The target is a [ribosomal protein bS18]-alanine N-acetyltransferase from Lachnospiraceae, or possibly one domain of it. The site spans helices, strands and loops, and mixes charged side chains with aromatic and other hydrophobic ones.

Target sequence: MPNDFEIKGMSEHDIPEVLMLERESFGKMAWSSRDFESAVNSSYDYPFVIHEDSHVTGYSVLRVLAPEAEVEDICVSSDMRKQGIGECLLNHMISIARENGAENIYLEVRSKNEAAIGLYRKTGFQDSYVRKAYYRDPVDDAVIMVLKL

The binder is a 124-residue nanobody with binding loops CDR1, CDR2 and CDR3.

Starting sequence: QVQLVESGGSLVQPGGSLRLSCAASGRTFGINAWGWFRQAPGKEREFVAAIRWRRGLTNYADSAKGRFTLSRDNTKNTVYLQMNSLKPDDTAVYYCAATETLLDVDLPEFEAYWGQGTQVTVSS

Predicted complex (target, then binder):
């Protein structure tokens, strides 16, 4: 691993900075403060952060209700993209899901997000089905992808 | 341990509007998706609409697109189905459903919590 990012559990102290990145990336579709607070306090959710120079540069949320798991959110700051943070978070979530008895991991992604889909395929996710016109701003289909563990 | 209570079902004339509510109580922080299904007399239960709770993304059956709008109120743990331009074919018992996992509410094999249903009747 050429970059060894330290992944930590998200705490309530991280949420303000996470929200800034979330709103920048997702606009009107962004999670709320309450959504992240619920993830931090949930026994089903595994929220993670990566800090660089005391700032949040990536975060994710995994839900595990064995035998199923879902990548509910994953985001990397725009200035840190293509440095492996997304892959690091994704691989960590896969490891946690496996450790907690998941047999499948699901995710949804814009059909036009070729970079994300490429990463998911590289890690073993496969297309399952499509939800037509699911996303807004712009309108786009969602691809539902599944990793069998 | 999630309880769902539907309300708002009524008798309306064709072309009318109606707003259904589904309020959740119990351990609701685990809910990932909410949806509405309906069952007309003599027919199987069918999907109407669903919303992903944390992202607010909505998905509609073809019969509902353009006429029905699903929305949420995070502060009340409640989803709403606004139904406009109602037709006699919309007559059914409407059921609220919620799940803690990735729910494709089009695929009934996923575990869900169900409400008791609320009757909508569209008749002249």
């Amino acid at each position: 691993m050429p970059n060894d990012f330290e992944i930590k559990g998200m705490s309530e102290h991280d949420i303000p900075e996470v929200l800034m990145l979330e709103r920048e990336s997702f606009g009107k579709m962004a999670w709320s403060s309450r959504d992240f607070e619920s993830a931090v306090n949930s026994s089903y959710d595994y929220p993670f952060v990566i800090h660089e120079d005391s700032h949040v540069t990536g975060y994710s949320v995994l839900r595990v209700l064995a035998p199923e798991a879902e990548v509910e959110d994953i985001c990397v700051s725009s200035d840190m993209r293509k440095q492996g943070i997304g892959e690091c978070l994704l691989n960590h979530m896969i490891s946690i899901a496996r450790e907690n008895g998941a047999e499948n991991i699901y995710l949804e992604v814009r059909s036009k997000n070729e970079a994300a889909i490429g990463l998911y395929r590289k890690t073993g996710f496969q297309d399952s089905y499509v939800r037509k016109a699911y996303y807004r701003d712009p309108v786009d289909d969602a691809v539902i992808m599944v990793l069998k563990l | 341990q999630v309880q769902l209570v539907e309300s708002g079902g009524s008798l309306v004339q064709p072309g009318g509007s109606l707003r259904l509510s589904c309020a959740a109580s119990g351990r609701t922080f685990g809910i990932n998706a909410w949806g509405w299904f309906r069952q007309a007399p003599g027919k199987e239960r069918e999907f109407v609409a669903a919303i992903r709770w944390r992202r607010g993304l909505t998905n509609y059956a073809d019969s509902a697109k353009g006429r029905f709008t699903l929305s949420r109120d995070n502060t009340k743990n409640t989803v709403y189905l606004q139904m406009n331009s109602l037709k006699p074919d919309d007559t059914a018992v409407y059921y609220c459903a919620a799940t803690e996992t990735l729910l494709d509410v089009d695929l009934p094999e996923f575990e869900a919590y169900w409400g008791q249903g609320t009757q909508v009747t569209v008749s002249s």

Every structure and binding outcome here is computed, and none is measured. Each candidate makes substitutions in the parent sequence, meaning the best binder so far, and is compared with it.

How would binding shift if the binder took on Arg52Leu + Asp104Gly?

Prediction: It would likely weaken greatly. In the parent, Arg52 of CDR2 forms salt bridges with target Glu70 and Glu108, and Asp104 of CDR3 hydrogen-bonds to target Tyr129. Neither replacement has the side chain for those bonds, but the candidate has no reliable pose to show which loss matters.

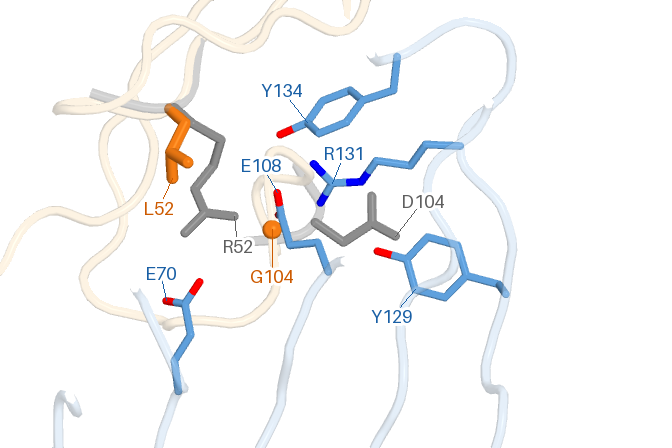
Arg52Leu + Asp104Gly overlaid on the parent pose near target Glu70, Glu108 and Tyr129, with old side chains gray, new ones orange and target residues blue. Here and below, any dashes link polar atoms that lie close in one sampled model; only those that persist from model to model count as bonds in the text.

Is the Arg52Asn + Phe110Leu candidate going to bind the target worse?

Prediction: Yes, far worse. Asparagine is polar but lacks the reach and charge of Arg52, and the binder's placement becomes uncertain. Phe110 in CDR3 only grazes target Glu68 in the parent, so losing the arginine is the likelier cause.

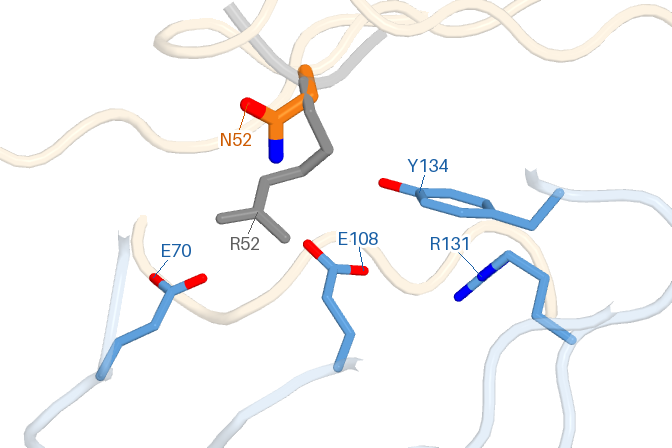
Arg52Asn with target Glu70, Glu108, Arg131 and Tyr134.

Is there any reason to worry about Thr101Asp?

Prediction: Yes, binding should worsen sharply. Thr101 in CDR3 rests against target Leu65, whereas the candidate finds no convincing pose. A carboxylate probably sits poorly beside that hydrophobic side chain and the target's nearby glutamates.

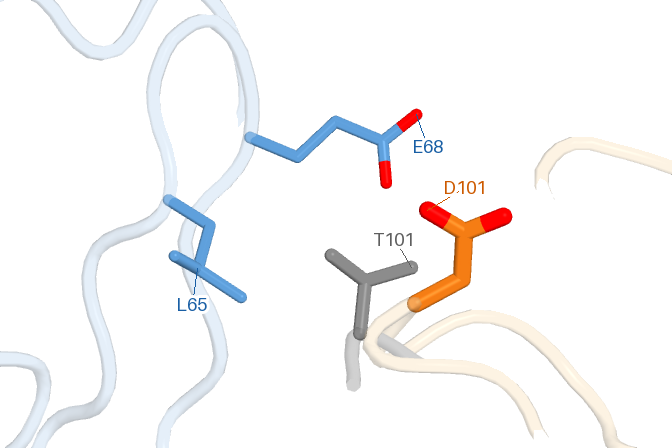
Thr101Asp overlaid on the parent pose near target Leu65 and Glu68.

For binding, is Arg52Lys + Arg54Pro + Asp104Gly an upgrade or a downgrade?

Prediction: A large downgrade. The parent's Arg54, in CDR2, forms salt bridges with target Asp45 and Glu72 and lies against target Trp31. Proline removes that charge and may distort the loop, while lysine keeps the charge at 52. With no dependable pose, the substitutions' effects cannot be separated.

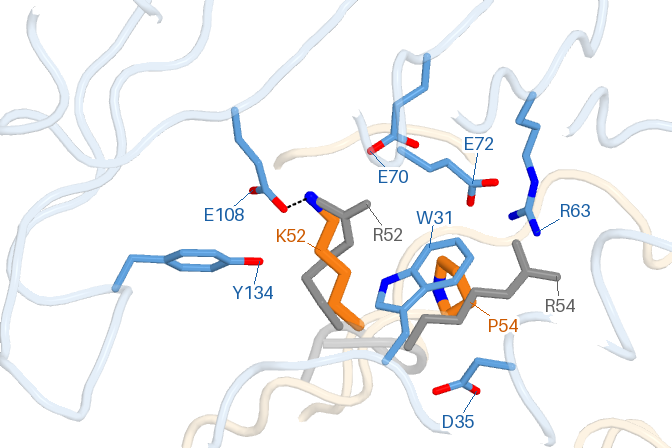
Arg54Pro + Arg52Lys with target Trp31, Glu70, Glu72 and Glu108.

Could Gly30Tyr + Arg54Met give the binder a tighter hold?

Prediction: No, a much looser one. Methionine is long but cannot replace the salt bridges of Arg54. Tyrosine adds bulk in CDR1, where the Gly30 backbone hydrogen-bonds to target Arg63. Either could explain why no clear pose emerges.

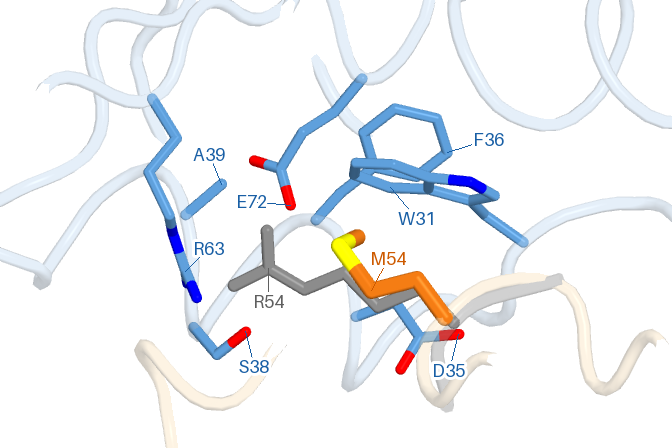
Arg54Met overlaid on the parent pose near target Trp31, Asp35 and Glu72.

Relative to the parent sequence, would Ile31Leu + Arg55Ile raise or lower binding?

Prediction: Lower it greatly, most likely. Arg55 in CDR2 pairs with target Glu22 and Asp73 and lies against target Phe26 and Met29, while Ile31 in CDR1 hardly reaches the target. The candidate cannot be placed reliably, plausibly because isoleucine at 55 leaves those acids without a partner.

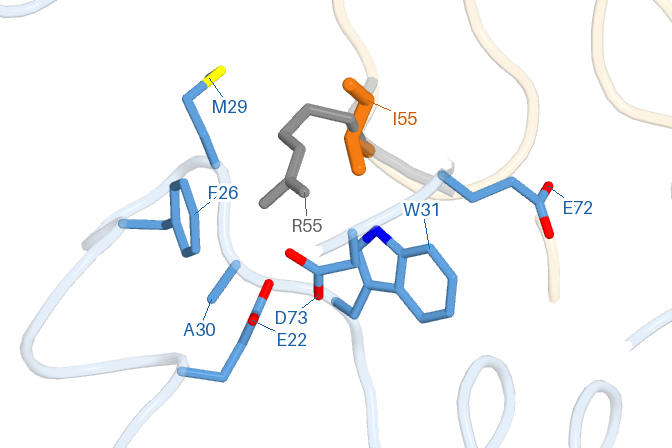
Arg55Ile overlaid on the parent pose near target Glu22, Phe26, Met29 and Asp73.

How would binding shift with Ile31Tyr?

Prediction: It would probably strengthen. Both the old isoleucine and the new tyrosine only brush target Arg63, so the contacts do not explain the gain. Tyr31 joins the parent sequence.

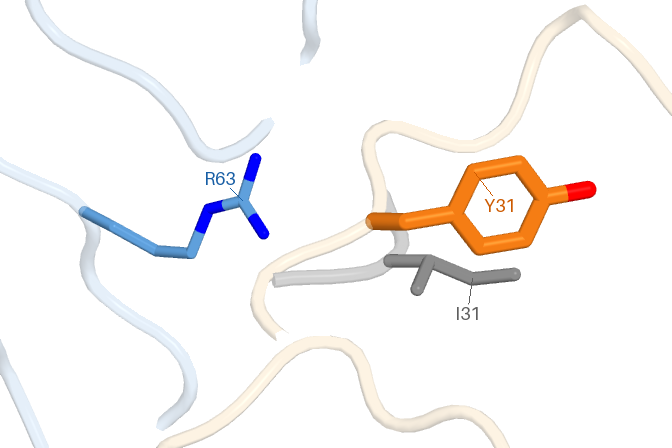
Ile31Tyr beside target Arg63.

Is Gly30Asp + Glu100Leu + Leu103Phe going to bind worse?

Prediction: No, better. Asp30 keeps the backbone bond to target Arg63, adds a hydrogen bond to target Ser42 and leans on target Tyr44. In CDR3, Leu100 gives up glutamate's hydrogen bond to that tyrosine but still packs against it, and also reaches target Leu65. Phe103 settles against target Glu68, Ala69, Glu70 and Tyr106, where leucine has no lasting contact. Fuller packing may account for the gain, and all three substitutions are carried forward.

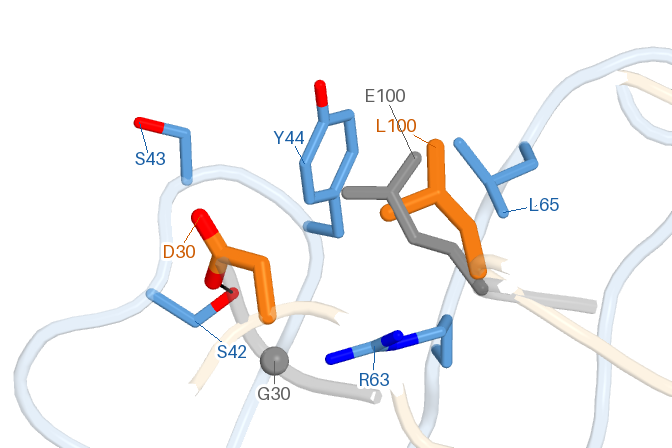
Glu100Leu + Gly30Asp with target Ser42, Tyr44, Arg63 and Leu65.

Is there any reason to worry about Thr101Ser + Leu102Arg?

Prediction: No, the pair should enhance binding. The contacts offer no clear reason. Ser101 touches target Leu65 more lightly than threonine does, and Arg102 replaces a scarcely engaged leucine with a positive charge near target Arg131. Hydrogen bonds from the binder's framework to target Arg34 also disappear. Both substitutions enter the parent sequence.

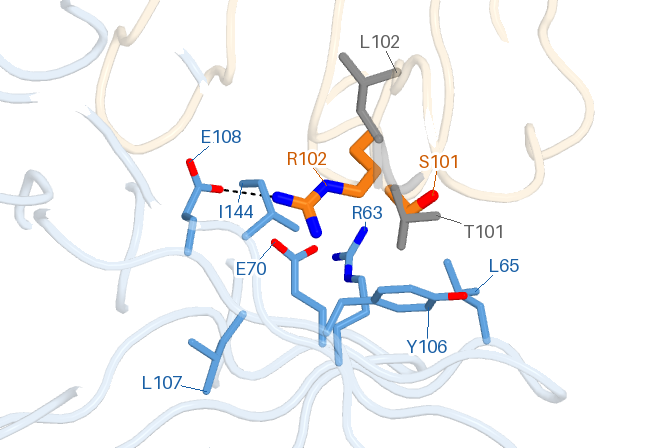
Leu102Arg + Thr101Ser with target Leu65, Glu70 and Glu108.

Is Ser101Ala an upgrade or a downgrade?

Prediction: Neither; a sideways move. Serine skims target Leu65 and Glu70, and alanine skims only the leucine. The hydroxyl seems to contribute little in this parent, which keeps Ser101.

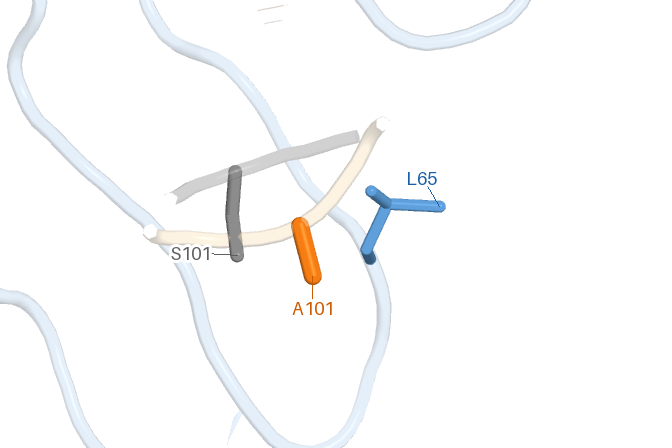
Ser101Ala beside target Leu65.

Could Asp30Asn + Glu111Tyr tighten the binder's hold?

Prediction: No, it should loosen considerably. In the current parent, Asp30 also forms a salt bridge with target Arg63, while Glu111 in CDR3 has no stable contact. Asparagine keeps aspartate's shape without its charge, which suggests that the bridge matters, though the pose is uncertain and Glu111Tyr may contribute.

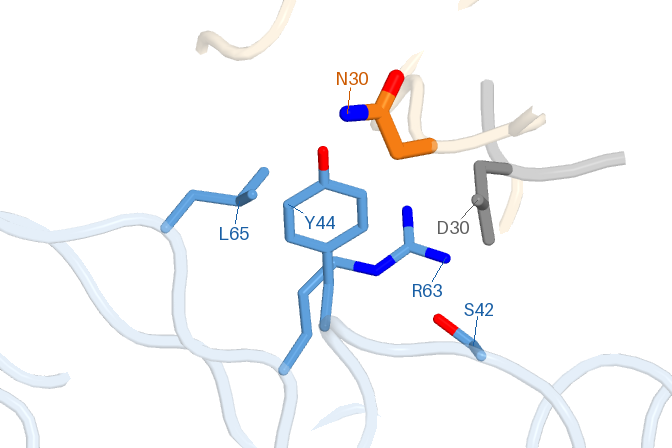
Asp30Asn with target Ser42, Tyr44 and Arg63.

Would Arg54His be expected to raise or lower binding?

Prediction: Lower it, by a wide margin. Histidine still lies against target Trp31 and Asp35, but loses the salt bridges to target Asp45 and Glu72 and the hydrogen bond to target Ser38. The binder's Asp30 loses its side-chain bonds too. This lone substitution suggests that position 54 needs reach and positive charge as well as packing.

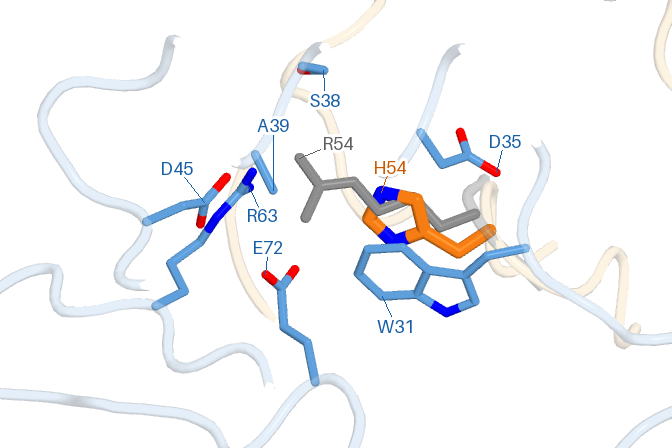
Arg54His with target Trp31, Ser38, Asp45 and Glu72.

How would binding shift if the binder took on Leu107Met?

Prediction: It would probably not shift. Leu107 in CDR3 rests on target Tyr106, and methionine makes no persistent contact, so that packing appears dispensable. The parent keeps leucine.

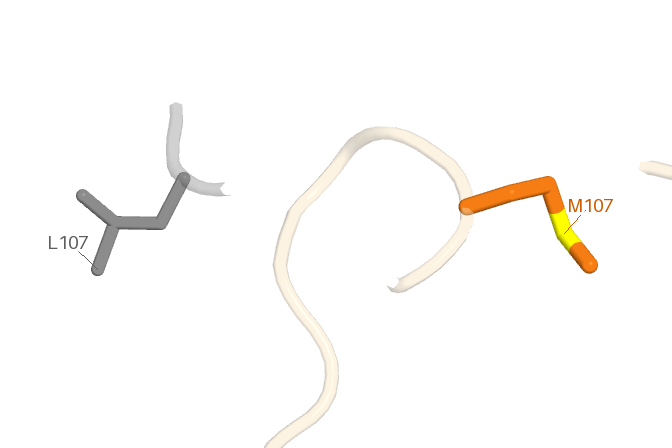
Leu107Met, with the parent overlaid on the new pose and no target residue close enough to draw.

Is the Phe29Ser + Arg102Met candidate going to bind worse?

Prediction: No, better. Position 29 in CDR1 only grazes target Ser38 either way. Met102 removes a like charge near target Arg131, packs against target Glu72 and Glu108, and bonds through its backbone to target Glu70. Meanwhile, the binder's Arg52 trades its salt bridges for packing and a hydrogen bond with target Tyr134. Methionine looks the likelier contributor, but it is not tested alone, and both substitutions are kept.

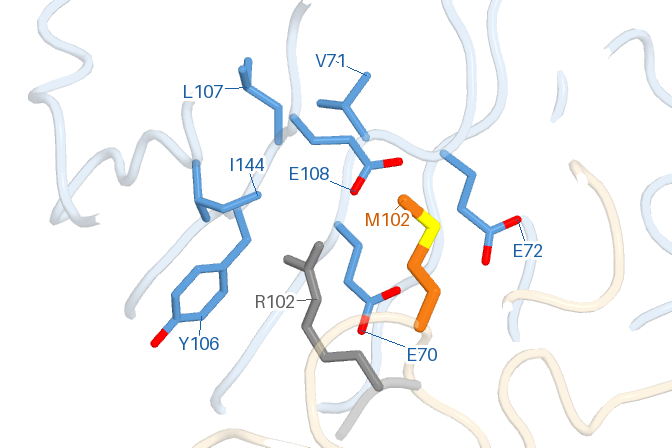
Arg102Met with target Glu70, Glu72 and Glu108.

Is there any reason to worry about Asp104Gly?

Prediction: No, it seems to leave binding alone. Neither residue holds a target contact here, and Asp104 stays. This points toward the arginine substitutions as the trouble in the earlier Asp104Gly candidates, although in their parent Asp104 does touch the target.

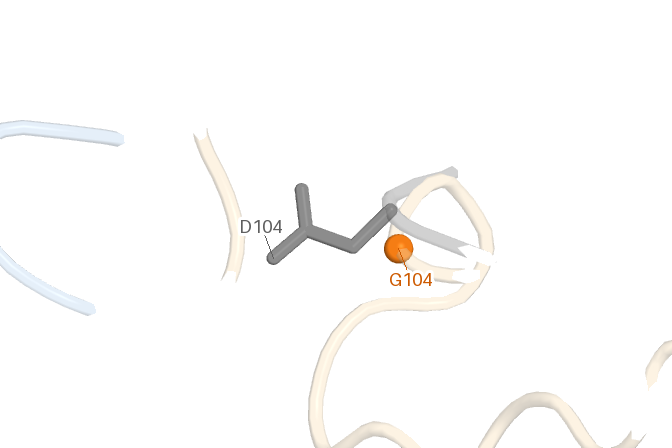
Asp104Gly, with no target residue close enough to draw.

Is Met102Ala + Phe103Leu + Ala112Asp an upgrade or a downgrade?

Prediction: A downgrade. Ala102 loses methionine's packing. The parent's Phe103 covers target Glu70, Tyr106, Leu107, Glu108 and Ile144, of which leucine retains only Tyr106. Binder position 112 stays out of steady contact. Arg52 regains its salt bridges, but these apparently cannot offset the smaller CDR3 side chains.

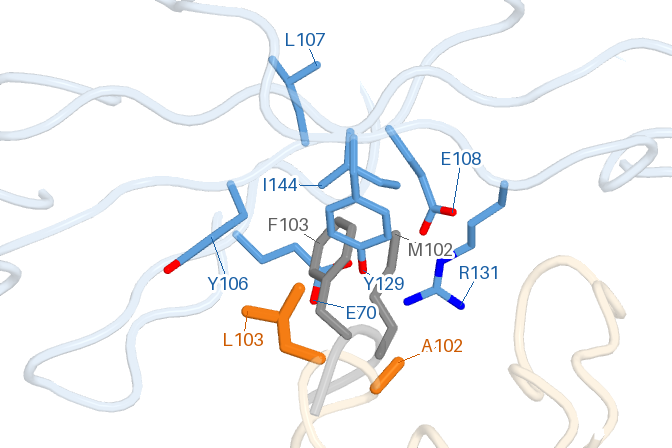
Phe103Leu + Met102Ala with target Glu70, Tyr106, Glu108 and Ile144.

Could Ser29Phe + Asp30Tyr give the binder a tighter hold?

Prediction: No, a far looser one. Phe29 makes only glancing contacts. Tyr30 lies against target Ser42 and Tyr44 and keeps its backbone bond, but forfeits the hydrogen bond to that serine and the salt bridge to target Arg63. Bulk seems a poor exchange for aspartate's charge.

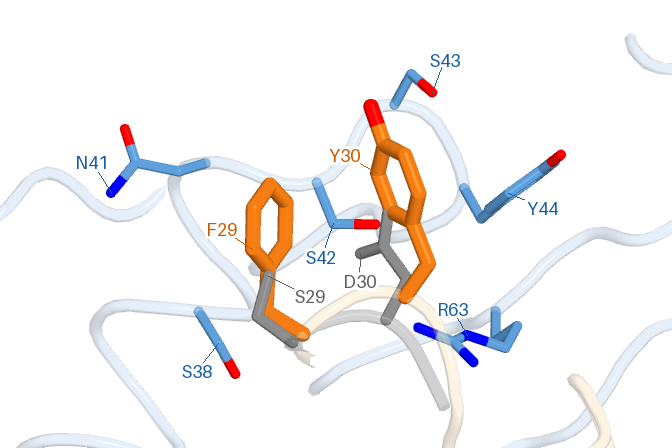
Asp30Tyr + Ser29Phe with target Ser38, Ser42, Tyr44 and Arg63.

Relative to the parent sequence, would Leu100Trp raise or lower binding?

Prediction: Lower it steeply, most likely. Tryptophan meets target Tyr44, Arg63 and Leu65 just as leucine does. However, the binder's Asp30 loses its side-chain bonds, and its Arg52 swaps the hydrogen bond to target Tyr134 for the old salt bridges. The large ring may push neighbouring contacts out of alignment.

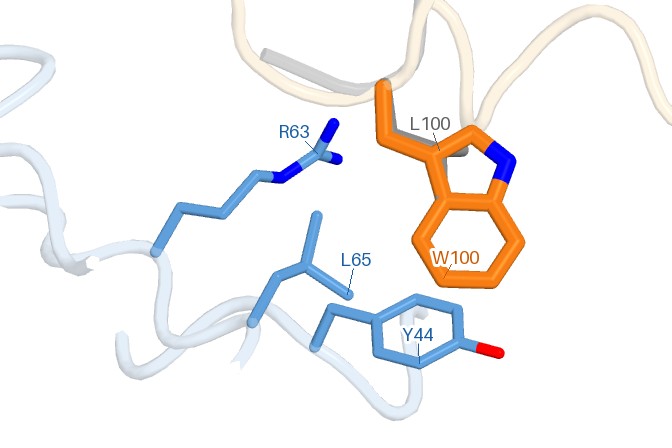
Leu100Trp with target Tyr44, Arg63 and Leu65.

The best design overall carries Phe29Ser + Gly30Asp + Ile31Tyr + Glu100Leu + Thr101Ser + Leu102Met + Leu103Phe. It is predicted to bind far better than the starting sequence, with a confidently modelled interface.

Final sequence: QVQLVESGGSLVQPGGSLRLSCAASGRTSDYNAWGWFRQAPGKEREFVAAIRWRRGLTNYADSAKGRFTLSRDNTKNTVYLQMNSLKPDDTAVYYCAATLSMFDVDLPEFEAYWGQGTQVTVSS

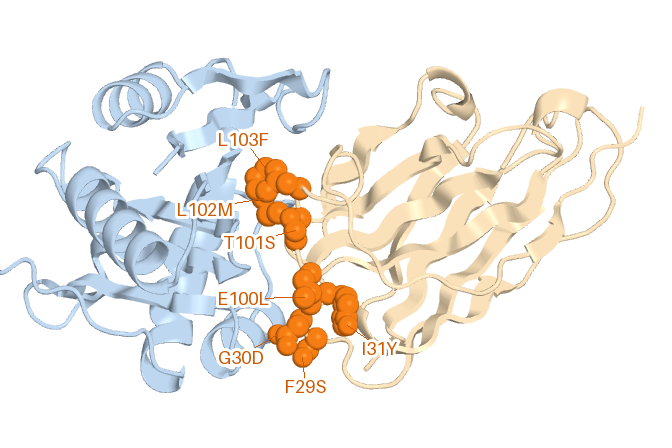
The final complex, with the target pale blue, the binder pale orange and side chains that differ from the start as orange spheres.

The predictions favor a binder that keeps its CDR2 arginines. The evidence is clearest for Arg54, which reaches target Asp45 and Glu72. Arg55 pairs with target Glu22 and Asp73, and Arg52 engages either the target's glutamates or its Tyr134, though both arginines are only replaced alongside other residues. Nearby, the binder's untested Leu57 lies against target Met29, Tyr134 and Tyr135.

In CDR1, the predictions favor aspartate at 30, facing target Ser42 and Arg63, and tyrosine at 31, for reasons the contacts leave open. In CDR3, they favor hydrophobic side chains of fitting size: leucine at 100 against target Tyr44 and Leu65, methionine at 102 along target Glu72 and Glu108, and phenylalanine at 103 over target Tyr106 and Ile144. Binder position 101 suits a small, uncharged residue, while 104 and 107 tolerate the single substitutions tried.

The predictions argue against removing the CDR2 arginines, neutralizing Asp30, placing aspartate at 101 or tryptophan at 100, and shrinking 102 and 103 together.